User: The target is a DUF1902 domain-containing protein from Nitrobacteraceae.

Target sequence: MTINHPNAKSIWTTIEIDKDGVETVLVVETDLELNAAAPAFDVAKVDALIEAAMKGFATSGGTIDRVHLVPVR

Starting nanobody, numbered sequentially rather than by an antibody scheme: QVQLVESGGGLVQPGGSLRLSCAASGRSDYLDSILAMAWFRQAPGQGLEAVATIDSNGDPTYYADSVKGRFTISRDNSKNTLYLQMNSLRAEDTAVYYCAALIQDGGLSYQWGQGTLVTVSS

In silico complex, binder last:
Amino acid sequence: MTINHPNAKSIWTTIEIDKDGVETVLVVETDLELNAAAPAFDVAKVDALIEAAMKGFATSGGTIDRVHLVPVR
Amino acid sequence: QVQLVESGGGLVQPGGSLRLSCAASGRSDYLDSILAMAWFRQAPGQGLEAVATIDSNGDPTYYADSVKGRFTISRDNSKNTLYLQMNSLRAEDTAVYYCAALIQDGGLSYQWGQGTLVTVSS
């Protein structure tokens, strides 16, 4: 799966299971600032990344319960 | 995680209005970590489109160009409830509308509900 966004460095899906049920999670590794308290945090950039990720995944025909953003390592 | 339940969808004529609601519930630590809430929509045969986003202070931070001036996002933090007031509805607004929450959880997560159908048709 390919996402056309400069801040989406890698992308994969995973299954999370807990006492509340089973979720399919789209994980996006990004160089965007993810700490909401940091001065560089910009919710509009985060929203644009998530929209791009969901659009890319939607064309694959699957369903996702949640998108999780993680920092690059 | 939080549970998001949308309501208020239905059939409406062009030019009409609808108000969508979304109730957020769940663990208090997740509810307290909500940084933003949003509406997005998916029209038949189309990809997902972000409609509007509002921050934790109740200030809208995004509207899609296609809805500016017609839709208003708002929230009631005391009830953890998100709203979308949709005015001057058009046929192209027909879609399933999803409520979403952005949560700080060691990274960032967007969760969404199951959606509510809005049909704009004469």

Advisor: All structures and outcomes here are computed predictions, untested by experiment.

User: True or false: mutating binder Thr53 to Lys and Leu108 to Thr would boost affinity.

Advisor: False; predicted affinity stays level. In CDR2, Lys53 trades a hydrogen bond to target Asp47 for a salt bridge to Glu51. In CDR3, Thr108 gives up packing against target Leu34, Phe41, Val46 and Leu69 but hydrogen-bonds to Leu34's backbone. Gains and losses may cancel. The start remains the incumbent, the design to beat.

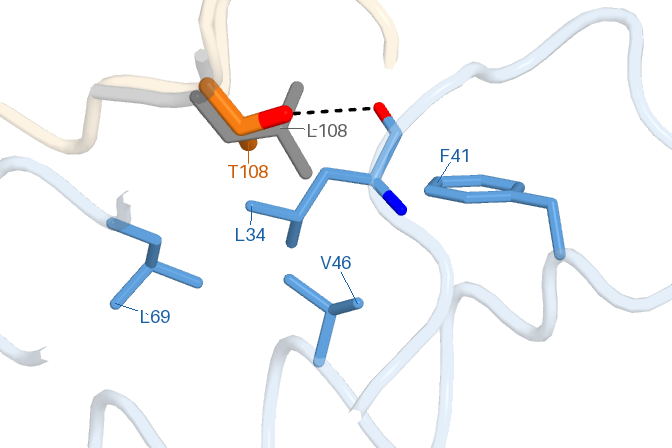
Leu108 to Thr beside target Leu34, Phe41, Val46 and Leu69, with the old side chain gray, the new orange and target residues blue. Here and below, any dashes link polar atoms that lie close in one sampled model; the text follows the consensus of the predictions, so the two can differ.

User: Could you say whether Asp59 to Asn is favourable?

Advisor: It is predicted to be neutral. Neither side chain at this CDR2 position keeps a lasting hold on the target.

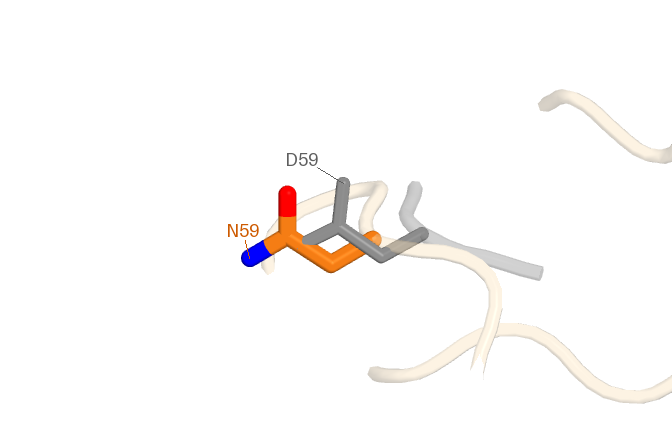
Asp59 to Asn, with no target residue near enough to draw.

User: Does Leu35 to Trp with Ser109 to Asn strengthen binding?

Advisor: No, modelled binding stays roughly where it was. In CDR1, Trp35 rests against target Ala36 just as leucine does. Asn109 keeps the hydrogen bond to target Arg66 and swaps the one to His68 for packing, while binder Asp105 loses its salt bridge to Arg66.

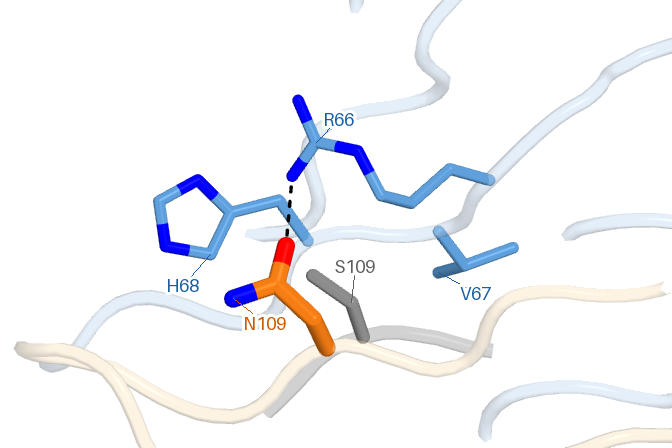
Ser109 to Asn beside target Arg66, Val67 and His68.

User: Should I expect Asp105 to Leu and Tyr110 to Asp to leave binding intact, or change it?

Advisor: Change it, for the worse, in the prediction. The variant cannot be placed reliably, so any explanation is tentative. It removes Asp105's salt bridge to target Arg66 and Tyr110's contacts with target Asp47 and Ile50, and may put a negative charge beside that acidic Asp47.

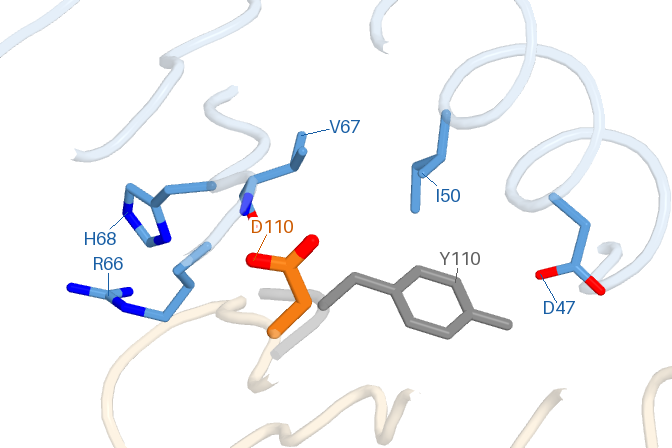
Tyr110 to Asp, laid onto the incumbent's pose, near target Asp47, Ile50 and Val67.

User: Will the target be bound less tightly after Leu102 to Ile?

Advisor: No, it is predicted to be bound far more tightly, and this variant becomes the incumbent. Either CDR3 side chain only grazes the target helix around Val43, so direct contacts don't explain the gain. Isoleucine's branching near the backbone may reseat the loop: binder Tyr110 now reaches target Val46, and binder Trp112 meets target Ile50, although hydrogen bonds to target Glu23 and His68 disappear.

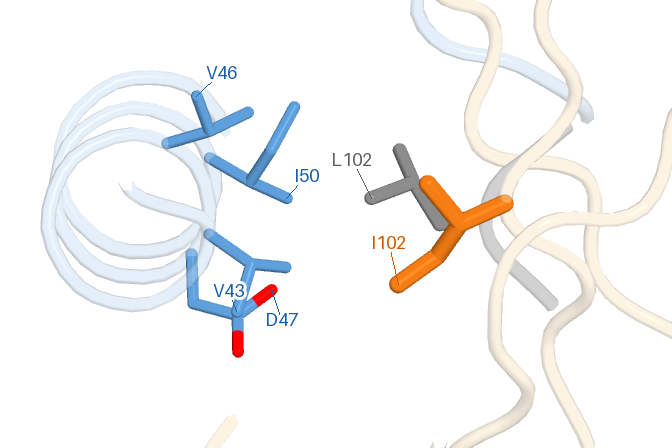
Leu102 to Ile beside target Val43, Val46, Asp47 and Ile50.

User: True or false: Gly107 to Phe with Leu108 to Phe would boost affinity.

Advisor: False; computed affinity drops sharply, and no dependable binding position emerges. Leu108 already occupies the target's hydrophobic patch around Leu34 and Leu69, so adjacent rings may overcrowd it. Losing glycine could also strain the loop.

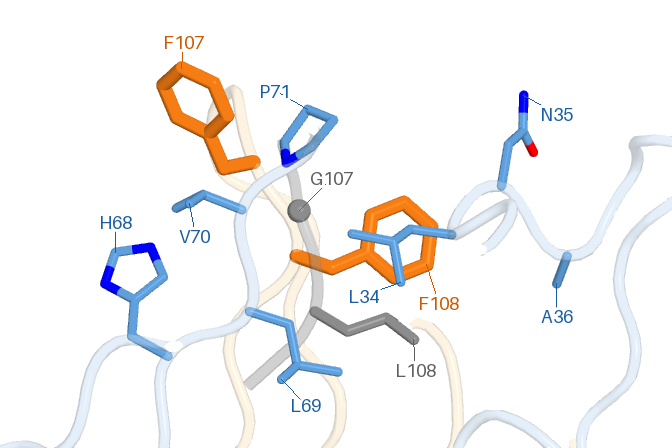
Gly107 to Phe and Leu108 to Phe near target Leu34, His68 and Leu69.

User: Is Thr61 to Ile with Tyr110 to Phe a favourable change?

Advisor: Yes, it is predicted to be favourable, and both mutations join the incumbent. In CDR2, Ile61 lies against target Val43 and Ala44, where threonine makes no lasting contact. Phe110 loses the hydrogen bond to target Asp47 but nestles among the hydrophobic Ile50, Met54 and Val67. This variant alone cannot divide the credit.

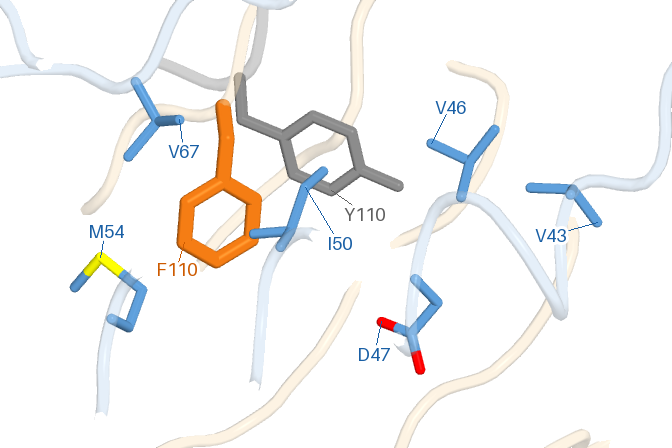
Tyr110 to Phe beside target Asp47, Ile50, Met54 and Val67.

User: Does Leu35 to Val with Leu108 to Glu strengthen the binder's hold?

Advisor: No, predicted binding gets much weaker, and the complex has no trustworthy arrangement. A plausible cause is the cost of burying glutamate's charge among target Leu34, Val46 and Leu69, though the mutations are not separated here.

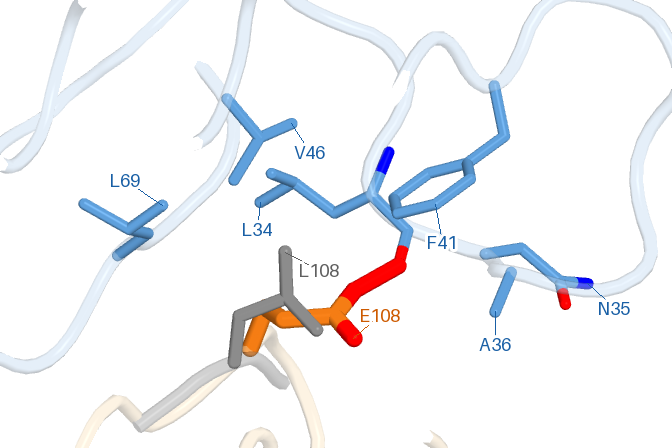
Leu108 to Glu near target Leu34, Phe41, Val46 and Leu69.

User: Should I expect Ile61 to Phe and Gln104 to His to change binding?

Advisor: Yes, much for the worse in the model. In CDR3, Gln104 hydrogen-bonds to the backbone of target Leu34 and Ala36, whereas histidine merely brushes Leu34. Phe61 keeps target Val43 but loses Ala44. Either mutation could contribute.

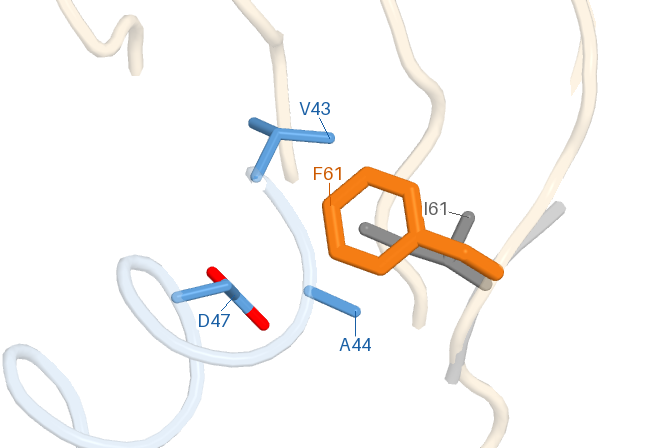
Ile61 to Phe beside target Val43, Ala44 and Asp47.

User: Will the target be bound less tightly after Ile61 to Leu and Phe110 to Tyr?

Advisor: No, about equally tightly, by prediction. Leu61 still covers target Val43, and Tyr110 exchanges packing against target Met54 and Val67 for Val46 and a hydrogen bond to Asp47. The incumbent stays.

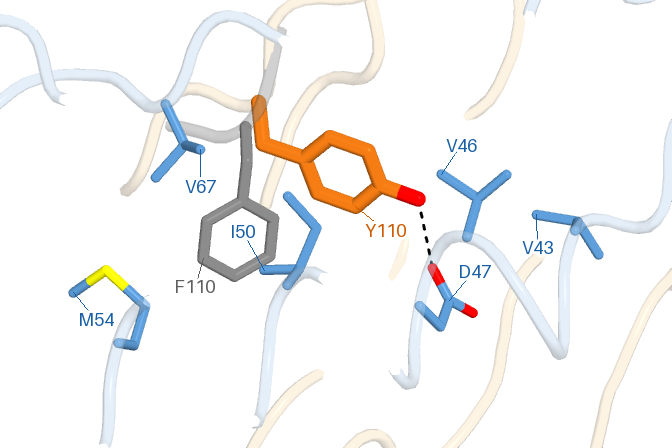
Phe110 to Tyr beside target Val46, Asp47, Ile50 and Met54.

User: True or false: Tyr62 to Asn with Phe110 to Leu would boost affinity.

Advisor: False; predicted affinity falls steeply. Leu110 retains target Ile50 and Val67 but misses Met54, perhaps filling the space less well than a ring. Binder position 62 only skims target Asp47 and Glu51 either way, although its tyrosine could matter for CDR2's shape.

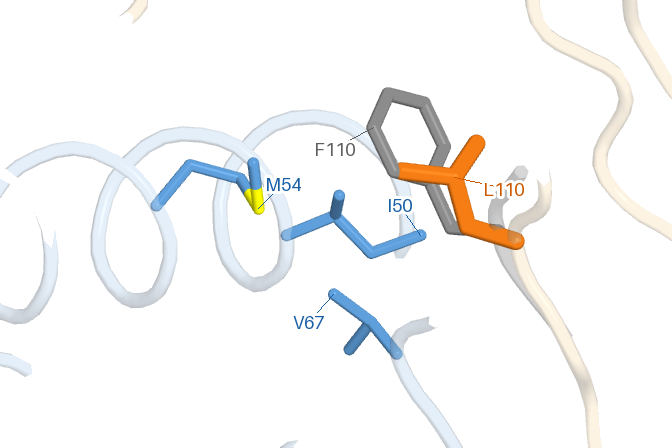
Phe110 to Leu beside target Ile50, Met54 and Val67.

User: Could you say whether Leu35 to Ala is favourable?

Advisor: It is neither favourable nor harmful in the prediction. Alanine loses target Phe41 and hardly reaches Ala36, suggesting that leucine's packing here is dispensable.

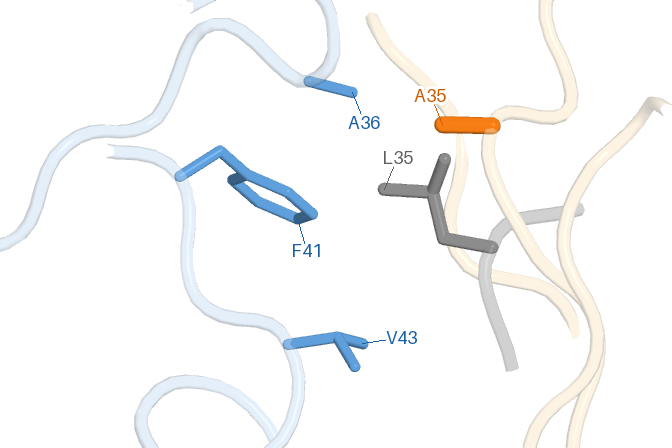
Leu35 to Ala beside target Ala36, Phe41 and Val43.

User: Does Leu108 to Ser strengthen binding?

Advisor: No, modelled binding gets far weaker. Serine keeps the backbone hydrogen bond and packing with target Leu69 but loses Leu34 and Val46, so filling this patch appears important. The earlier threonine variant may escape the penalty through its extra methyl group, its bond to target Leu34 or the accompanying binder Lys53.

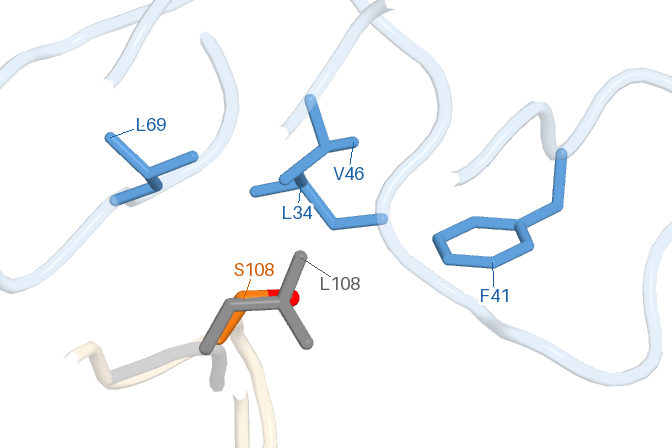
Leu108 to Ser beside target Leu34, Phe41, Val46 and Leu69.

User: Should I expect Ile61 to Leu and Gln104 to Asp to leave binding intact?

Advisor: No, expect a change for the worse. Asp104 loses the hydrogen bonds to the backbone of target Leu34 and Ala36; it is shorter than glutamine and lacks its amide donor. Leu61 still meets target Val43 and is tolerated in an earlier variant, making position 104 the likelier cause.

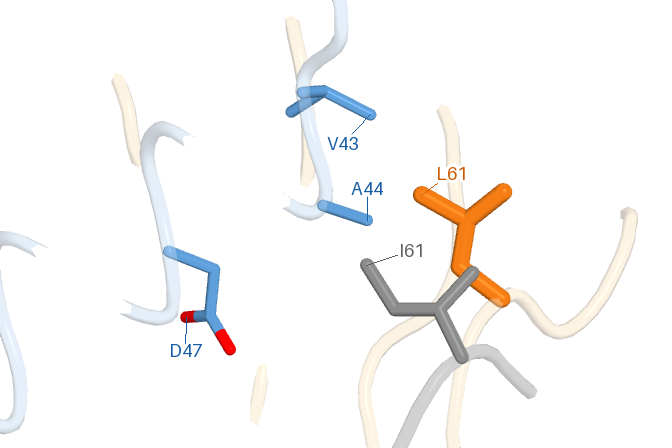
Ile61 to Leu beside target Val43, Ala44 and Asp47.

User: Will the target be bound less tightly after Ser28 to Glu and Asp59 to Asn?

Advisor: No, the prediction is about equally tight. These CDR1 and CDR2 positions have no persistent target contact before or after, which probably explains why their charges matter little.

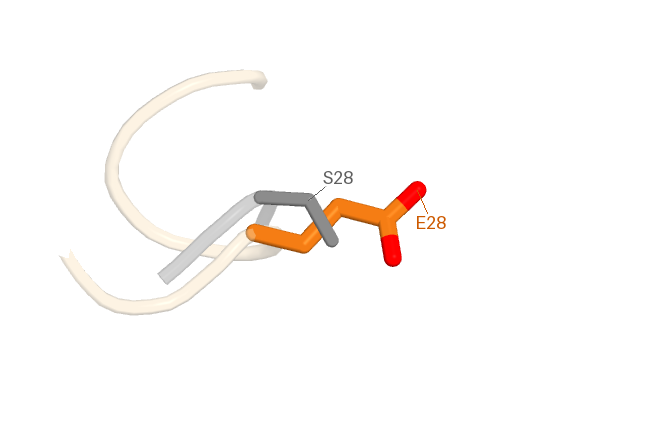
Ser28 to Glu, with no target residue near enough to draw.

User: True or false: Leu35 to Val with Ser109 to Asn would boost affinity.

Advisor: True, predicted affinity goes up, and both mutations enter the incumbent. Asn109 keeps its hold on target Arg66 and adds packing against His68, which also gains a hydrogen bond from binder Gly106's backbone. Val35 retains target Ala36. Asn109 brings no gain earlier alongside Trp35, so any benefit from it seems to depend on context.

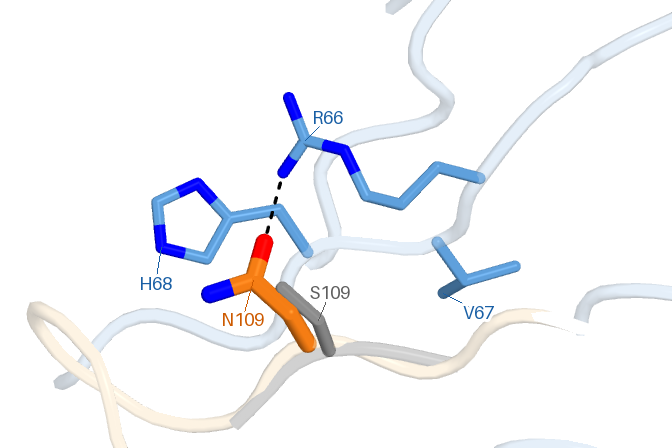
Ser109 to Asn beside target Arg66, Val67 and His68.

User: Is Asp105 to Pro with Gly106 to Leu favourable?

Advisor: No, it is predicted to be strongly unfavourable. The contacts explain little: Asp105 only grazes target His68 to begin with, and Leu106 keeps the backbone hydrogen bond to it. Adding proline while removing glycine may restrict a turn that CDR3 needs.

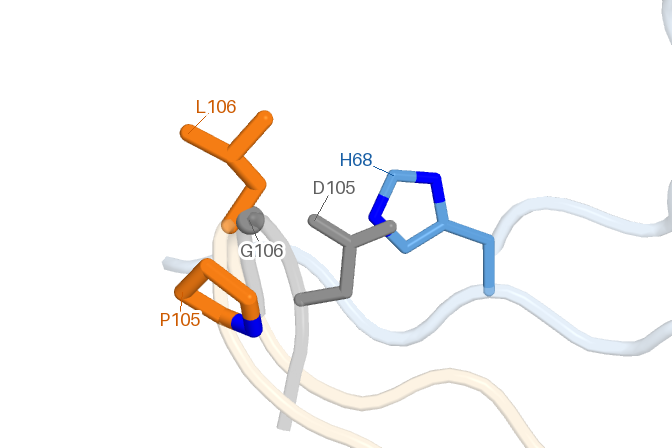
Asp105 to Pro and Gly106 to Leu beside target His68.

User: Does Phe110 to Tyr alone strengthen binding?

Advisor: No, computed binding stays roughly where it was. Tyrosine keeps target Ile50 and trades packing against Val67 for Val46 and a hydrogen bond to Asp47. Either ring seems to serve, which hints that Ile61 drives the earlier gain it shares with Phe110.

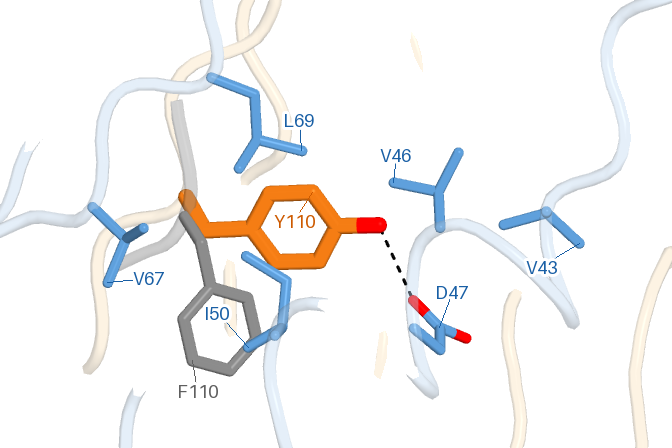
Phe110 to Tyr beside target Val46, Asp47, Ile50 and Val67.

User: Will the target be bound less tightly after Ile102 to Leu and Gly107 to Arg?

Advisor: Yes, far less tightly, by prediction. Arg107 gains a hydrogen bond and packing with target His68, but binder Gly106 loses its bond there, and binder Asn109 lets go of target Arg66. Leu102 scarcely reaches target Ile50 and reverses an earlier large gain, so arginine cannot take all the blame.

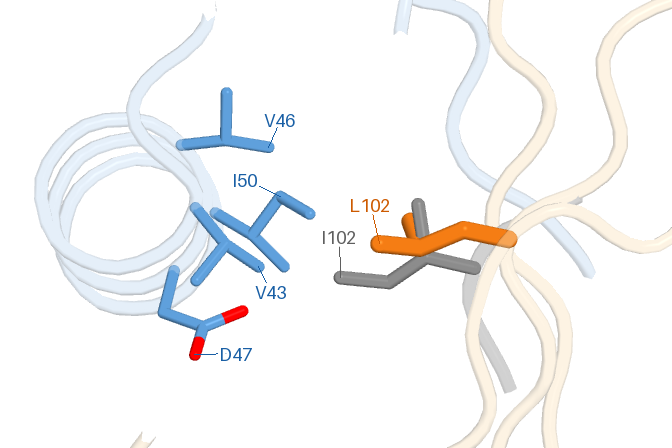
Ile102 to Leu beside target Val43, Val46, Asp47 and Ile50.

User: Which design is best overall?

Advisor: The incumbent carrying Leu35 to Val, Thr61 to Ile, Leu102 to Ile, Ser109 to Asn and Tyr110 to Phe. It is predicted to bind far better than the start, with moderate confidence in its interface.

Final sequence: QVQLVESGGGLVQPGGSLRLSCAASGRSDYLDSIVAMAWFRQAPGQGLEAVATIDSNGDPIYYADSVKGRFTISRDNSKNTLYLQMNSLRAEDTAVYYCAAIIQDGGLNFQWGQGTLVTVSS

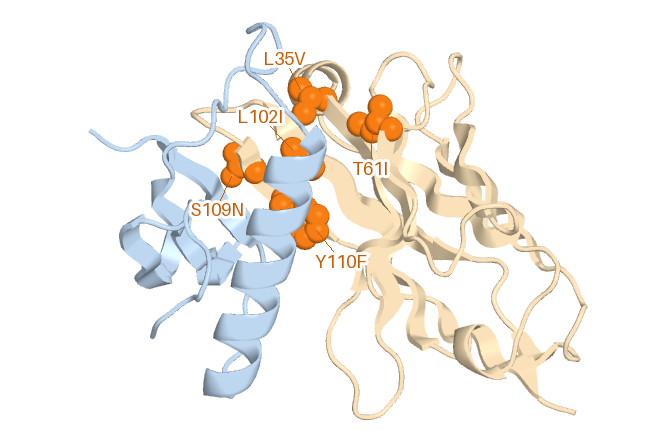
The final complex, with the target pale blue, the binder pale orange and side chains that differ from the start as orange spheres.

User: What does this target want from a binder?

Advisor: The predictions favour a CDR3 whose backbone pairs with the target strand at Val67 and Leu69 while its side chains fill the neighbouring hydrophobic surface. On the binder, that means leucine at 108, phenylalanine or tyrosine at 110, and isoleucine rather than leucine at 102. Gln104 supplies an amide for the target's loop backbone, and framework Trp112 covers target Met54 and Ile64 through Val67.

They also favour isoleucine or leucine at binder position 61, against target Val43, and the pairing of Val35 with Asn109, the latter against target Arg66 and His68. Binder positions 28 and 59 appear indifferent to the mutations tried.

They disfavour serine at 108. With less certainty, because the mutations come in pairs, they also disfavour a charge or ring at 108, losing the ring at 110, replacing Gln104, and putting proline or bulky residues into the binder's loop at 105 to 107.